# An antibody on the serine-rich strands of a Cellvibrio thioesterase-domain protein

The antibody covers an exposed sheet of neighbouring strands, edged by loops, on the thioesterase domain-containing protein from Cellvibrio. This surface is rich in serine and threonine, with several acidic side chains, a few hydrophobic or aromatic patches and an arginine at its margin. The binder is an antibody Fv, a heavy and a light variable domain. Every effect on binding described here comes from a structure prediction model, as do the structures themselves; none was measured in a laboratory.

Target sequence: MNHSFDSVNNILTHHPLKALFNTHIRDYDSGRVVLELKTLDQFADIRRLRGTFGCIVDCLACIAGRDSIGDCSVSEYEINFHSSSFSHELVASASIEYSNTQCATYSCSIYAKEDSQNRLIAESQGTLFKN

Starting antibody: VH: EVQLVQSGAEVKKPGASVKVSCEASGYSLKFKPINWVRQATGQGPEWMGWMLPAVGKSGYAQKFQGRVTLTGDTSISTAYMELSSLRSEDTAVYYCARFVINREVGLTKAFGLWGRGTLVTVSS VL: DIVMTQSPSILSASVGDRVTITCRASQTNSNRLAWYQQKPAEAPKLLIYKASNLESGVPSRFSGSGSGTEFTLTISSLQPDDFGIYYCQQSTDDPTNFGQGTKVEIK

In silico complex, binder last:
């Protein structure tokens, strides 16, 4: 059994992101996390707001960074969008590229789930600072 | 093609300074730490420090603290290493390098992409 | 700092030989151990990272193993293109000490 899944699931259960998405952890290891997300039906309009992808990035980046720098916040980042059409179902992944005890860098990708191959809709890079 | 392109060889006298450039091509330098590693003839590589352009943070190996300054200019995708108060033992090839990224294994701290190196010769 | 000691310093071998290079750390570390090959007048080339992960494009005859303070690089069947100097590299919280190198010569 992977004990890290239980810890990440507890974080997700209490995370503000669940107000917008149903979330399910697909994979977690030191410095990386993959989530599946579904937009909640009562917030169908919100999925058109590109800002909601920032919420996804914030959540994944901080989960990915916690083994390295603990409780942390996104400092500076960018998001690049590659598609104008979105899906109710998303897969997002984040990886730590570098860290020391006080800061880290990450990359994050968000895909729309599709039948044969997931379609990249957004990419993000940024920095994390220890709280 | 992703690559790191370094400035040309330098010949310096003791006491001078040298500034080596490293231009990133084919990727965004902004959120990727750049590392500097030097190697004297017949010696192993020696890490000097890292610099993260987005936030202007750097960290230095203790041996070089006070003599090395690592900077970057994201508008031209270029990182710089400046070494001051040069001595003959600073004669070496200076490399810039970037960490390998593998989402399946996470943090690696291994250098997957290297510049070709810049020879700095310090002689009287 | 963690001192990395490689052995042997020089290794003479024939094409087809199985060769093993060892790297010993002065203190127990994480599994962030990498192996590099360097040919004359070239930058180091990454072969293995995190002790056993093969870098993309590196032939499968290269493998890495070990943990704690003792790590090995193995070339299962030495090829003419494999001569050169090999370095191990270990990173801690902030990087990174290299071994002094192992020269692999064709006998």
């Amino acid at each position: 059994m992977n004990h890290s899944f239980d810890s990440v699931n507890n974080i997700l259960t209490h995370h503000p992101l669940k107000a917008l998405f149903n979330t399910h952890i697909r994979d977690y290891d030191s410095g990386r996390v993959v989530l599946e997300l579904k937009t909640l039906d009562q917030f169908a309009d919100i999925r058109r707001l590109r800002g909601t992808f920032g919420c996804i990035v914030d959540c994944l980046a901080c989960i990915a960074g916690r083994d390295s720098i603990g409780d942390c916040s996104v400092s500076e980042y960018e998001i690049n969008f590659h598609s104008s059409s979105f899906s109710h179902e998303l897969v997002a992944s984040a990886s730590i590229e570098y860290s020391n005890t006080q800061c880290a860098t990450y990359s994050c990708s968000i895909y729309a789930k599709e039948d044969s191959q997931n379609r990249l809709i957004a990419e993000s890079q940024g920095t994390l600072f220890k709280n | 093609e992703v690559q790191l392109v370094q400035s040309g060889a330098e010949v310096k006298k003791p006491g001078a300074s040298v500034k080596v450039s490293c231009e990133a091509s084919g990727y965004s330098l902004k959120f990727k730490p750049i590392n500097w590693v030097r190697q004297a003839t017949g010696q192993g590589p020696e890490w000097m420090g890292w610099m993260l352009p987005a936030v202007g943070k750097s960290g230095y190996a203790q041996k070089f603290q006070g003599r090395v300054t690592l900077t970057g200019d994201t508008s031209i995708s270029t990182a710089y290493m400046e070494l001051s108060s040069l001595r003959s033992e600073d004669t070496a090839v200076y490399y810039c390098a970037r960490f390998v990224i593998n989402r399946e294994v996470g943090l690696t701290k291994a250098f997957g992409l290297w510049g070709r190196g810049t020879l700095v010769t310090v002689s009287s | 700092d963690i001192v990395m000691t490689q052995s042997p310093s020089i290794l003479s071998a024939s094409v087809g030989d199985r060769v093993t290079i060892t790297c010993r750390a002065s203190q127990t570390n994480s599994n962030r151990l990498a192996w590099y090959q360097q040919k004359p007048a070239e930058a180091p080339k990454l072969l293995i990272y995190k002790a056993s992960n093969l870098e993309s494009g590196v032939p499968s005859r290269f493998s890495g193993s070990g943990s704690g303070t003792e790590f090995t690089l193995t070339i299962s069947s030495l090829q003419p293109d494999d001569f050169g100097i090999y370095y191990c590299q270990q990173s801690t919280d902030d990087p990174t000490n290299f071994g002094q190198g192992t020269k692999v010569e064709i006998k």

Residues are numbered sequentially along each chain, not by an antibody scheme. The prefixes H: and L: mark the binder's heavy and light chains; residues without a prefix belong to the target.

In the starting model the heavy chain did most of the work. H:Phe31 lay across Glu76, Tyr77, Glu78, Gln125 and Gly126, H:Lys32 formed a salt bridge with Glu97, and the third heavy loop ran along Ser95 to Ser99. The light chain contributed mainly L:Asp94, hydrogen-bonded to Tyr98.

## H:Val55Ile with H:Lys109His

The first design changed two heavy-chain loops. H:Val55, in the second, packed against Phe129; H:Lys109, in the third, hydrogen-bonded to the backbone of Ser99. The predicted effect of the pair was positive, and this design became the template. H:Ile55 now packed on Thr127 instead of Phe129, while H:His109 kept the bond to Ser99 and added packing on Tyr98. The flat histidine ring probably suits the tyrosine, but the two mutations were not separated.

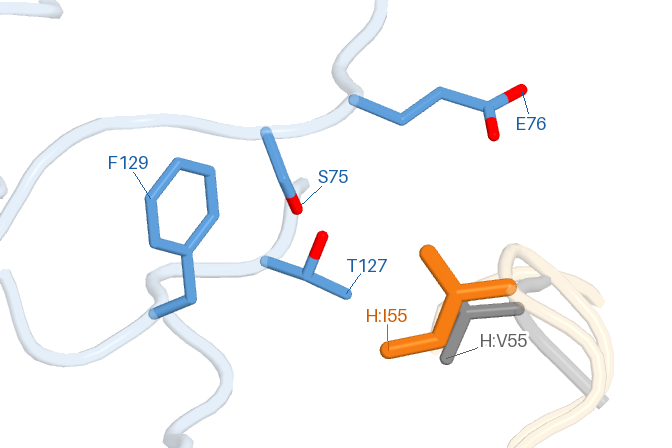
Close-up of H:Val55Ile, with the old side chain in gray, the new one in orange and target residues Ser75, Glu76, Thr127 and Phe129 in blue. These views use one predicted model apiece and draw its polar contacts as dashes; a bond that most other predictions lack is treated as absent in the text.

## H:Lys30Ala with H:Glu104Trp

H:Lys30, in the first heavy loop, formed a salt bridge with Glu76. H:Glu104, in the third, made only slight contact with Arg32. Replacing both was predicted to impair binding severely, so the template stayed as it was. The model gave no trustworthy placement, leaving no new contacts to read. Alanine cannot replace lysine's charge opposite Glu76, and tryptophan removes a negative charge near Arg32; either loss may have contributed.

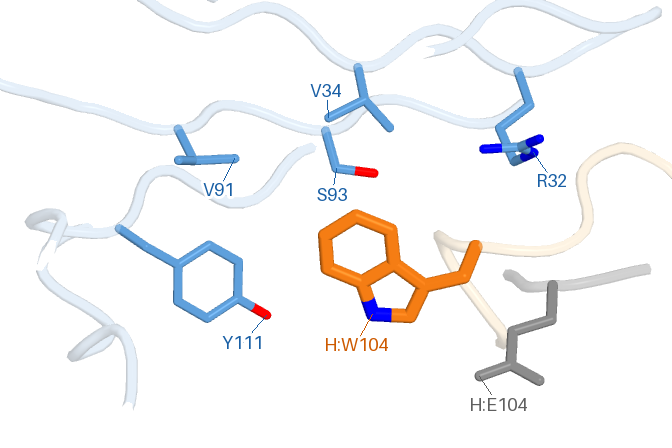
Close-up of H:Glu104Trp, with target residues Arg32, Val34, Val91, Ser93 and Tyr111.

## H:Ile101Arg with H:Glu104Trp

This design put the same tryptophan at H:104 beside a different partner. H:Ile101, also in the third heavy loop, packed on Glu97, and H:Glu104 still only grazed Arg32. The modelled interface deteriorated sharply, and the template was kept. Again the pose could not be trusted. An arginine near Glu97 might look favorable on charge alone, so simple electrostatics does not explain the result. Tryptophan at H:104 was common to both failures, though never tested by itself.

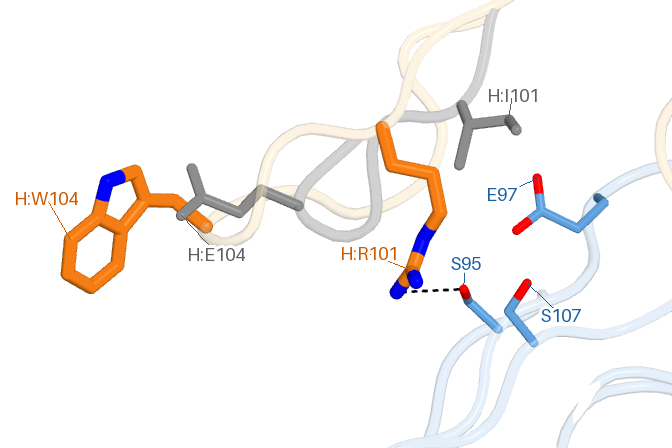
Close-up of H:Ile101Arg and H:Glu104Trp, with target residues Ser95, Glu97 and Ser107.

## H:Phe99Leu with H:Leu107Phe

Here an aromatic and an aliphatic residue traded places within the third heavy loop. H:Phe99 packed on Tyr98; H:Leu107 packed on Ile96, Glu97 and Tyr98. Predicted affinity was essentially unchanged, and the template was not replaced. H:Leu99 still packed on Tyr98, while H:Phe107 reached Ser68, Ile96, Glu97 and Ser99. Elsewhere, H:Trp50 lost its hydrogen bond to Tyr98. The wider reach of the larger ring may have been offset by that loss.

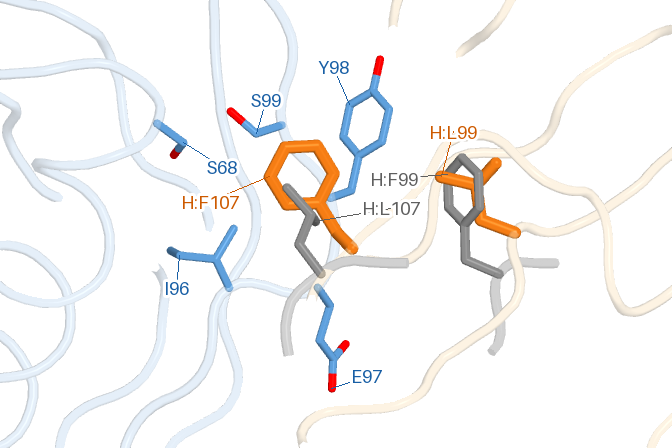
Close-up of H:Leu107Phe and H:Phe99Leu, with target residues Ser68, Ile96, Glu97, Tyr98 and Ser99.

## H:Phe99Trp with H:Ile101Val

The next design enlarged one side chain and trimmed another. H:Phe99 packed on Tyr98, and H:Ile101 on Glu97. Predicted affinity decreased, and the template remained unchanged. Yet H:Trp99 still packed on Tyr98 and H:Val101 still packed on Glu97. The contacts therefore do not explain the decline, nor do they show which mutation mattered more.

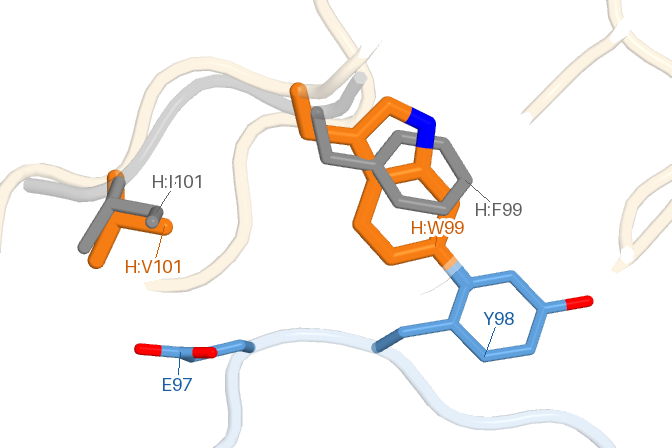
Close-up of H:Phe99Trp and H:Ile101Val, with target residues Glu97 and Tyr98.

## H:Gly106Val with H:Leu107Ile

These neighbours sit in the third heavy loop. H:Gly106 had little more than a touch on Ile96, whereas H:Leu107 packed on Ile96, Glu97 and Tyr98. Together the mutations were predicted to improve binding, and the design became the new template. H:Val106 packed on Gly31 and Ser95. H:Ile107 packed on Ile96 and Ser99, and its backbone paired with that of Ile96. H:Glu104 also gained a salt bridge with Arg32, though H:Ile55 lost its packing on Thr127. The added side chain at H:106 plausibly helped by filling space, but the pair cannot be divided.

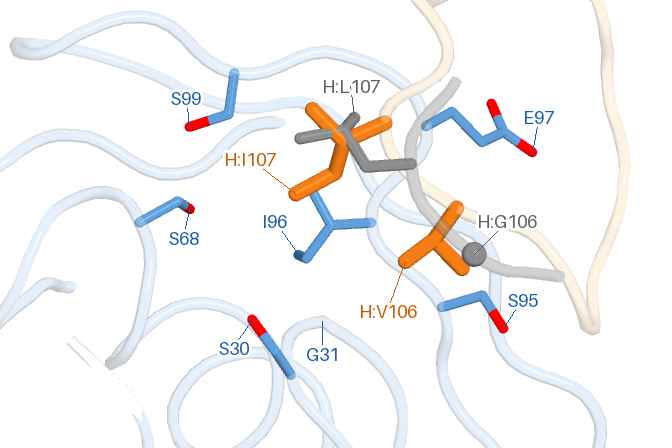
Close-up of H:Leu107Ile and H:Gly106Val, with target residues Ser30, Gly31, Ser68, Ser95, Ile96, Glu97 and Ser99.

## H:Thr108Met with L:Asp93Tyr

This design reached into both chains. H:Thr108, in the third heavy loop, made marginal contact with Glu97; L:Asp93, in the third light loop, packed on Asn100. The predicted effect was strongly negative, and the template held. No reliable pose emerged for either new residue. Both replacements are considerably larger than the originals, so crowding is a reasonable suspicion, though either could be responsible.

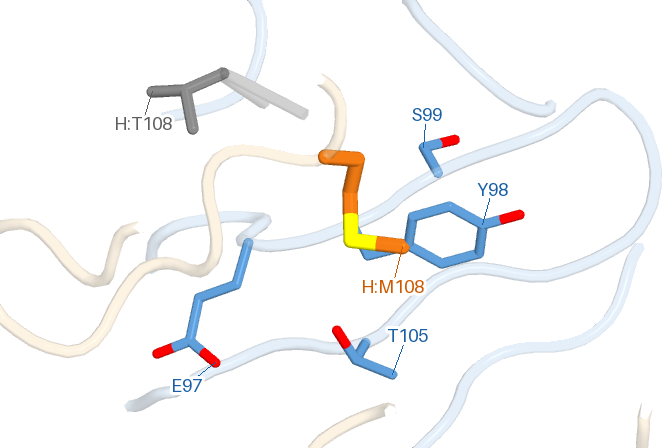
Close-up of H:Thr108Met, with the variant laid onto the earlier design's pose and target residues Glu97, Tyr98, Ser99 and Thr105.

## H:Pro33Val

A single mutation followed in the first heavy loop, where H:Pro33 packed on Tyr98 and Thr105. The modelled interface improved, and H:Val33 entered the template. Because nothing else changed, the gain belongs to this substitution. Valine kept the packing on Tyr98 but not that on Thr105, while H:Ile55 regained its contact with Thr127. That recovered contact may be part of the benefit; the residue's own contacts do not account for it.

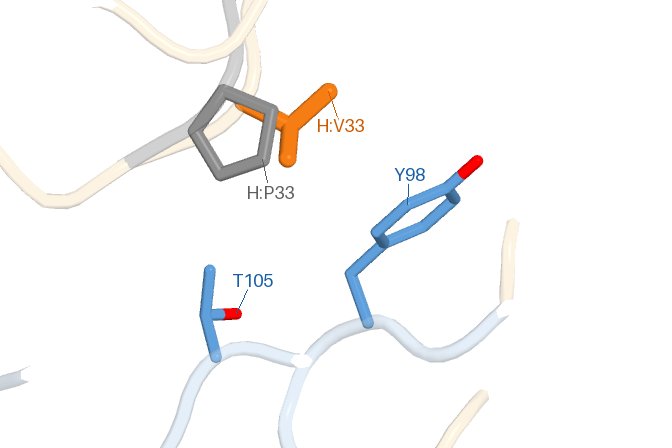
Close-up of H:Pro33Val, with target residues Tyr98 and Thr105.

## H:Val33Leu

The same position was then changed again, alone. H:Val33 packed on Tyr98, and leucine offered a slightly larger side chain of similar character. This mutation was predicted to impair binding drastically, and valine was retained. The model could not settle on a credible pose. Since hydrophobicity hardly changed, the likelier problem is size: the site seems to have little room beyond valine.

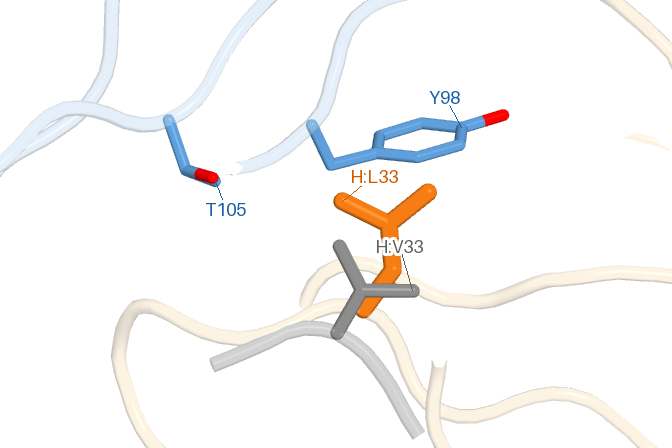
Close-up of H:Val33Leu, with target residues Tyr98 and Thr105.

## H:Ser28Lys with L:Pro95Ser

Neither original residue, H:Ser28 in the first heavy loop or L:Pro95 in the third light loop, had a stable contact with the target. With both replaced, predicted affinity increased, and the design became the template. H:Lys28 packed on Glu78 and formed a salt bridge with it, a natural match of opposite charges. L:Ser95 still touched nothing consistently, but neighbouring L:Asp94 now packed on Thr101 and hydrogen-bonded to both its side chain and its backbone. Some packing elsewhere was lost: H:Trp50 on Tyr98, H:Ile101 on Glu97 and H:Val106 on Ser95. The new charge pair is the clearest candidate for the gain, but L:Pro95Ser may have contributed.

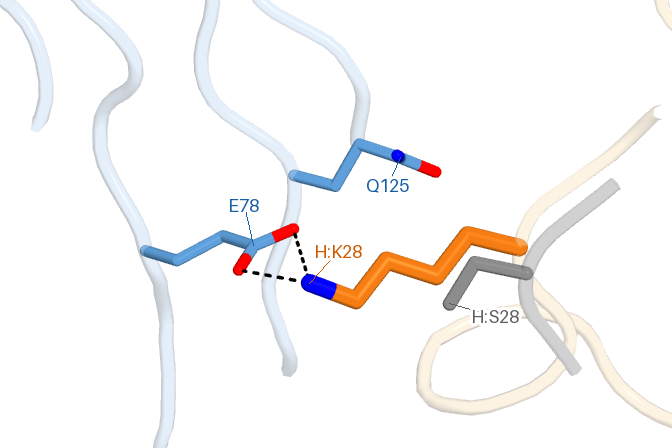
Close-up of H:Ser28Lys, with target residues Glu78 and Gln125.

## L:Arg32Asn with L:Asp94Gln

Both mutations fell in the light chain. L:Arg32, in its first loop, had no lasting contact with the target, whereas L:Asp94 packed on Thr101 and hydrogen-bonded to it. The predicted effect was negative, and the template was unchanged. L:Gln94 retained only a faint contact with Thr101, and L:Asp93 lost its packing on Asn100, although H:Val106 regained Ser95. The longer, uncharged glutamine seems a poor substitute for aspartate here, but L:Arg32Asn was not tested separately.

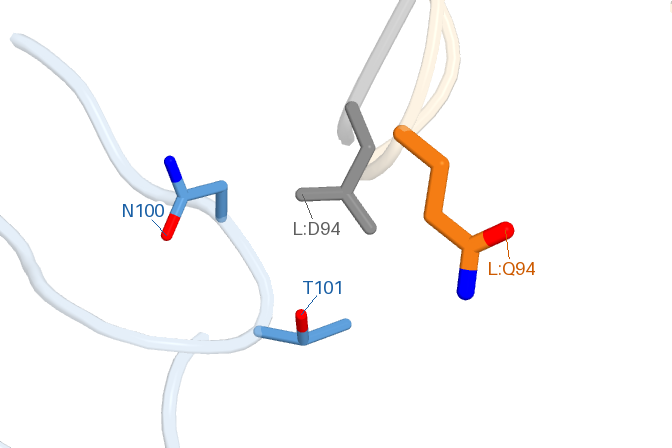
Close-up of L:Asp94Gln, with target residues Asn100 and Thr101.

## H:Phe31Pro with H:Phe99Tyr

Two heavy-chain phenylalanines were replaced. H:Phe31 spread over Glu76, Tyr77, Glu78, Gln125 and Gly126; H:Phe99 packed on Tyr98. The modelled interface deteriorated, and the template stayed in place. H:Pro31 kept only Gln125, while H:Tyr99 still packed on Tyr98. H:Ala54 picked up a contact with Glu76. Loss of the broad aromatic surface at H:31 is the probable reason, although the second mutation cannot be excluded.

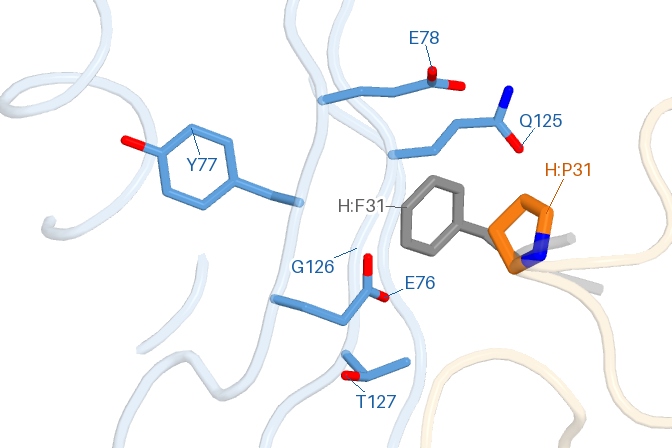
Close-up of H:Phe31Pro, with target residues Glu76, Tyr77, Glu78, Gln125, Gly126 and Thr127.

## H:Lys30Arg with L:Asp93Gly

H:Lys30 formed its salt bridge with Glu76, and L:Asp93 packed on Asn100. Changing them together left predicted binding about level, so the template was not replaced. H:Arg30 preserved the salt bridge, as expected from its shared positive charge. L:Gly93 lost the side-chain packing but made a backbone hydrogen bond to Tyr98. Around them, H:Phe31 gained Thr127, H:Ile101 gained Glu97 and H:Val106 gained Ser95, while H:Lys28 no longer packed on Glu78.

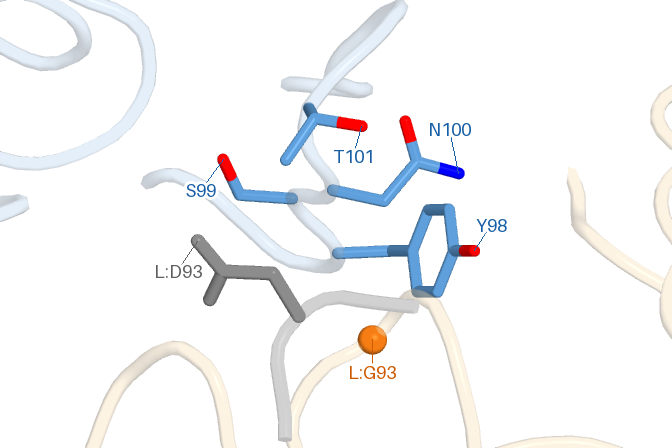
Close-up of L:Asp93Gly, with target residues Tyr98, Ser99, Asn100 and Thr101.

## H:Phe31Thr with H:Arg103Ile

H:Phe31 again had its broad footprint. H:Arg103, in the third heavy loop, hydrogen-bonded through its side chain to Ser93, Ser107 and Ser109, packed on Ser107, and made a backbone hydrogen bond to Ser95. This pair was predicted to impair binding, and the template was retained. H:Thr31 packed on and hydrogen-bonded to Gln125 alone; H:Ile103 kept only the backbone bond to Ser95. H:Lys28 also lost packing on Glu78, while H:Ala54 gained Glu76 and H:Val106 gained Ser95. A nonpolar isoleucine cannot replace arginine's hydrogen bonds to the serines, and the lost aromatic packing probably added to the damage.

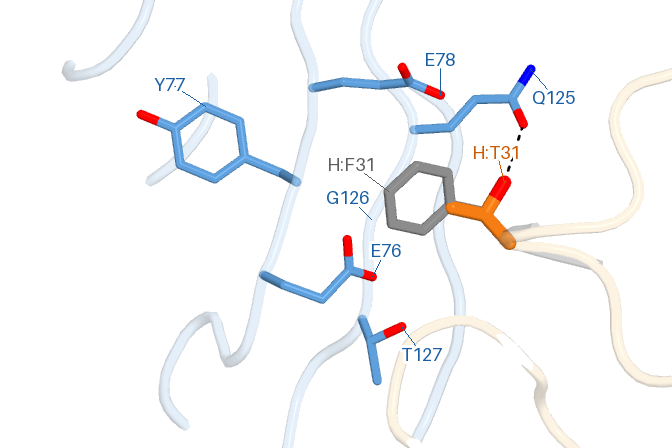
Close-up of H:Phe31Thr, with target residues Glu76, Tyr77, Glu78, Gln125, Gly126 and Thr127.

## H:Lys30Gly with H:Ile107Tyr

H:Lys30 held its salt bridge with Glu76. H:Ile107 packed on Ile96 and Ser99 and shared a backbone pairing with Ile96. Predicted affinity decreased greatly, and the template was left intact. H:Gly30 made no dependable contact. H:Tyr107, by contrast, kept the backbone pairing, packed on Gly31, Ser68, Ile96 and Ser99, and hydrogen-bonded to Ser68; H:Val106 also regained Ser95. With contacts gained at H:107, the missing charge at H:30 is the more likely cause, though the mutations were not tested apart.

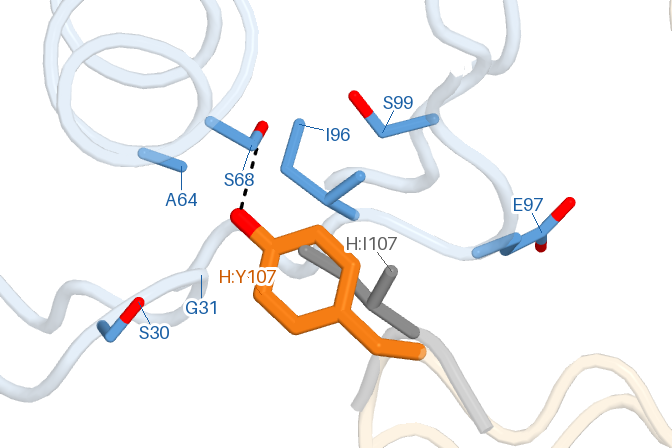
Close-up of H:Ile107Tyr, with target residues Ser30, Gly31, Ala64, Ser68, Ile96, Glu97 and Ser99.

## The best design and what this target wants

The best design was the one that combined H:Ser28Lys and L:Pro95Ser with the mutations already accepted: H:Val55Ile, H:Lys109His, H:Gly106Val, H:Leu107Ile and H:Pro33Val. Its predicted affinity was far better than that of the starting antibody, and its modelled interface was confident.

Best design: VH: EVQLVQSGAEVKKPGASVKVSCEASGYKLKFKVINWVRQATGQGPEWMGWMLPAIGKSGYAQKFQGRVTLTGDTSISTAYMELSSLRSEDTAVYYCARFVINREVVITHAFGLWGRGTLVTVSS VL: DIVMTQSPSILSASVGDRVTITCRASQTNSNRLAWYQQKPAEAPKLLIYKASNLESGVPSRFSGSGSGTEFTLTISSLQPDDFGIYYCQQSTDDSTNFGQGTKVEIK

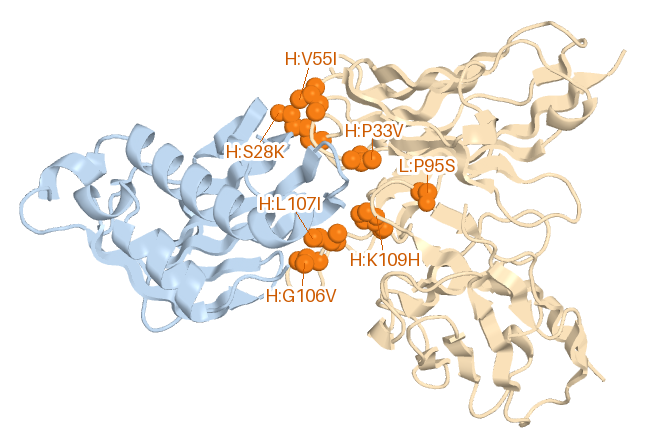
The whole complex of the best design, with the target in pale blue, the binder in pale orange and the side chains that differ from the start as orange spheres.

The predictions favored a heavy-chain interface built on charge matching and close packing. Opposite Glu76, H:30 appeared to need a positive charge: arginine was tolerated, whereas both designs lacking one there fared far worse, each alongside another mutation. Lysine at H:28 offered a similar match to Glu78. Between them, H:31 favored a broad aromatic residue; proline and threonine both lost most of its contacts in weaker designs.

Size mattered most clearly at H:33, where valine outperformed proline and leucine failed. In the third heavy loop, the predictions favored valine at H:106 and isoleucine at H:107 as a pair, histidine at H:109 alongside H:Ile55, and arginine at H:103 facing the serines. Phenylalanine at H:99 was never bettered, though its replacements always came with other changes. Tryptophan at H:104 is best avoided, with the same reservation.

On the light chain, aspartate at L:94 appeared to suit Thr101 better than glutamine. L:93 tolerated glycine, while tyrosine there appeared only in a failed pair. In short, the predictions favored positive charge toward the glutamates, an aromatic residue at H:31 and compact hydrophobic residues where the loops meet the strands, and they warned against bulk in tight places.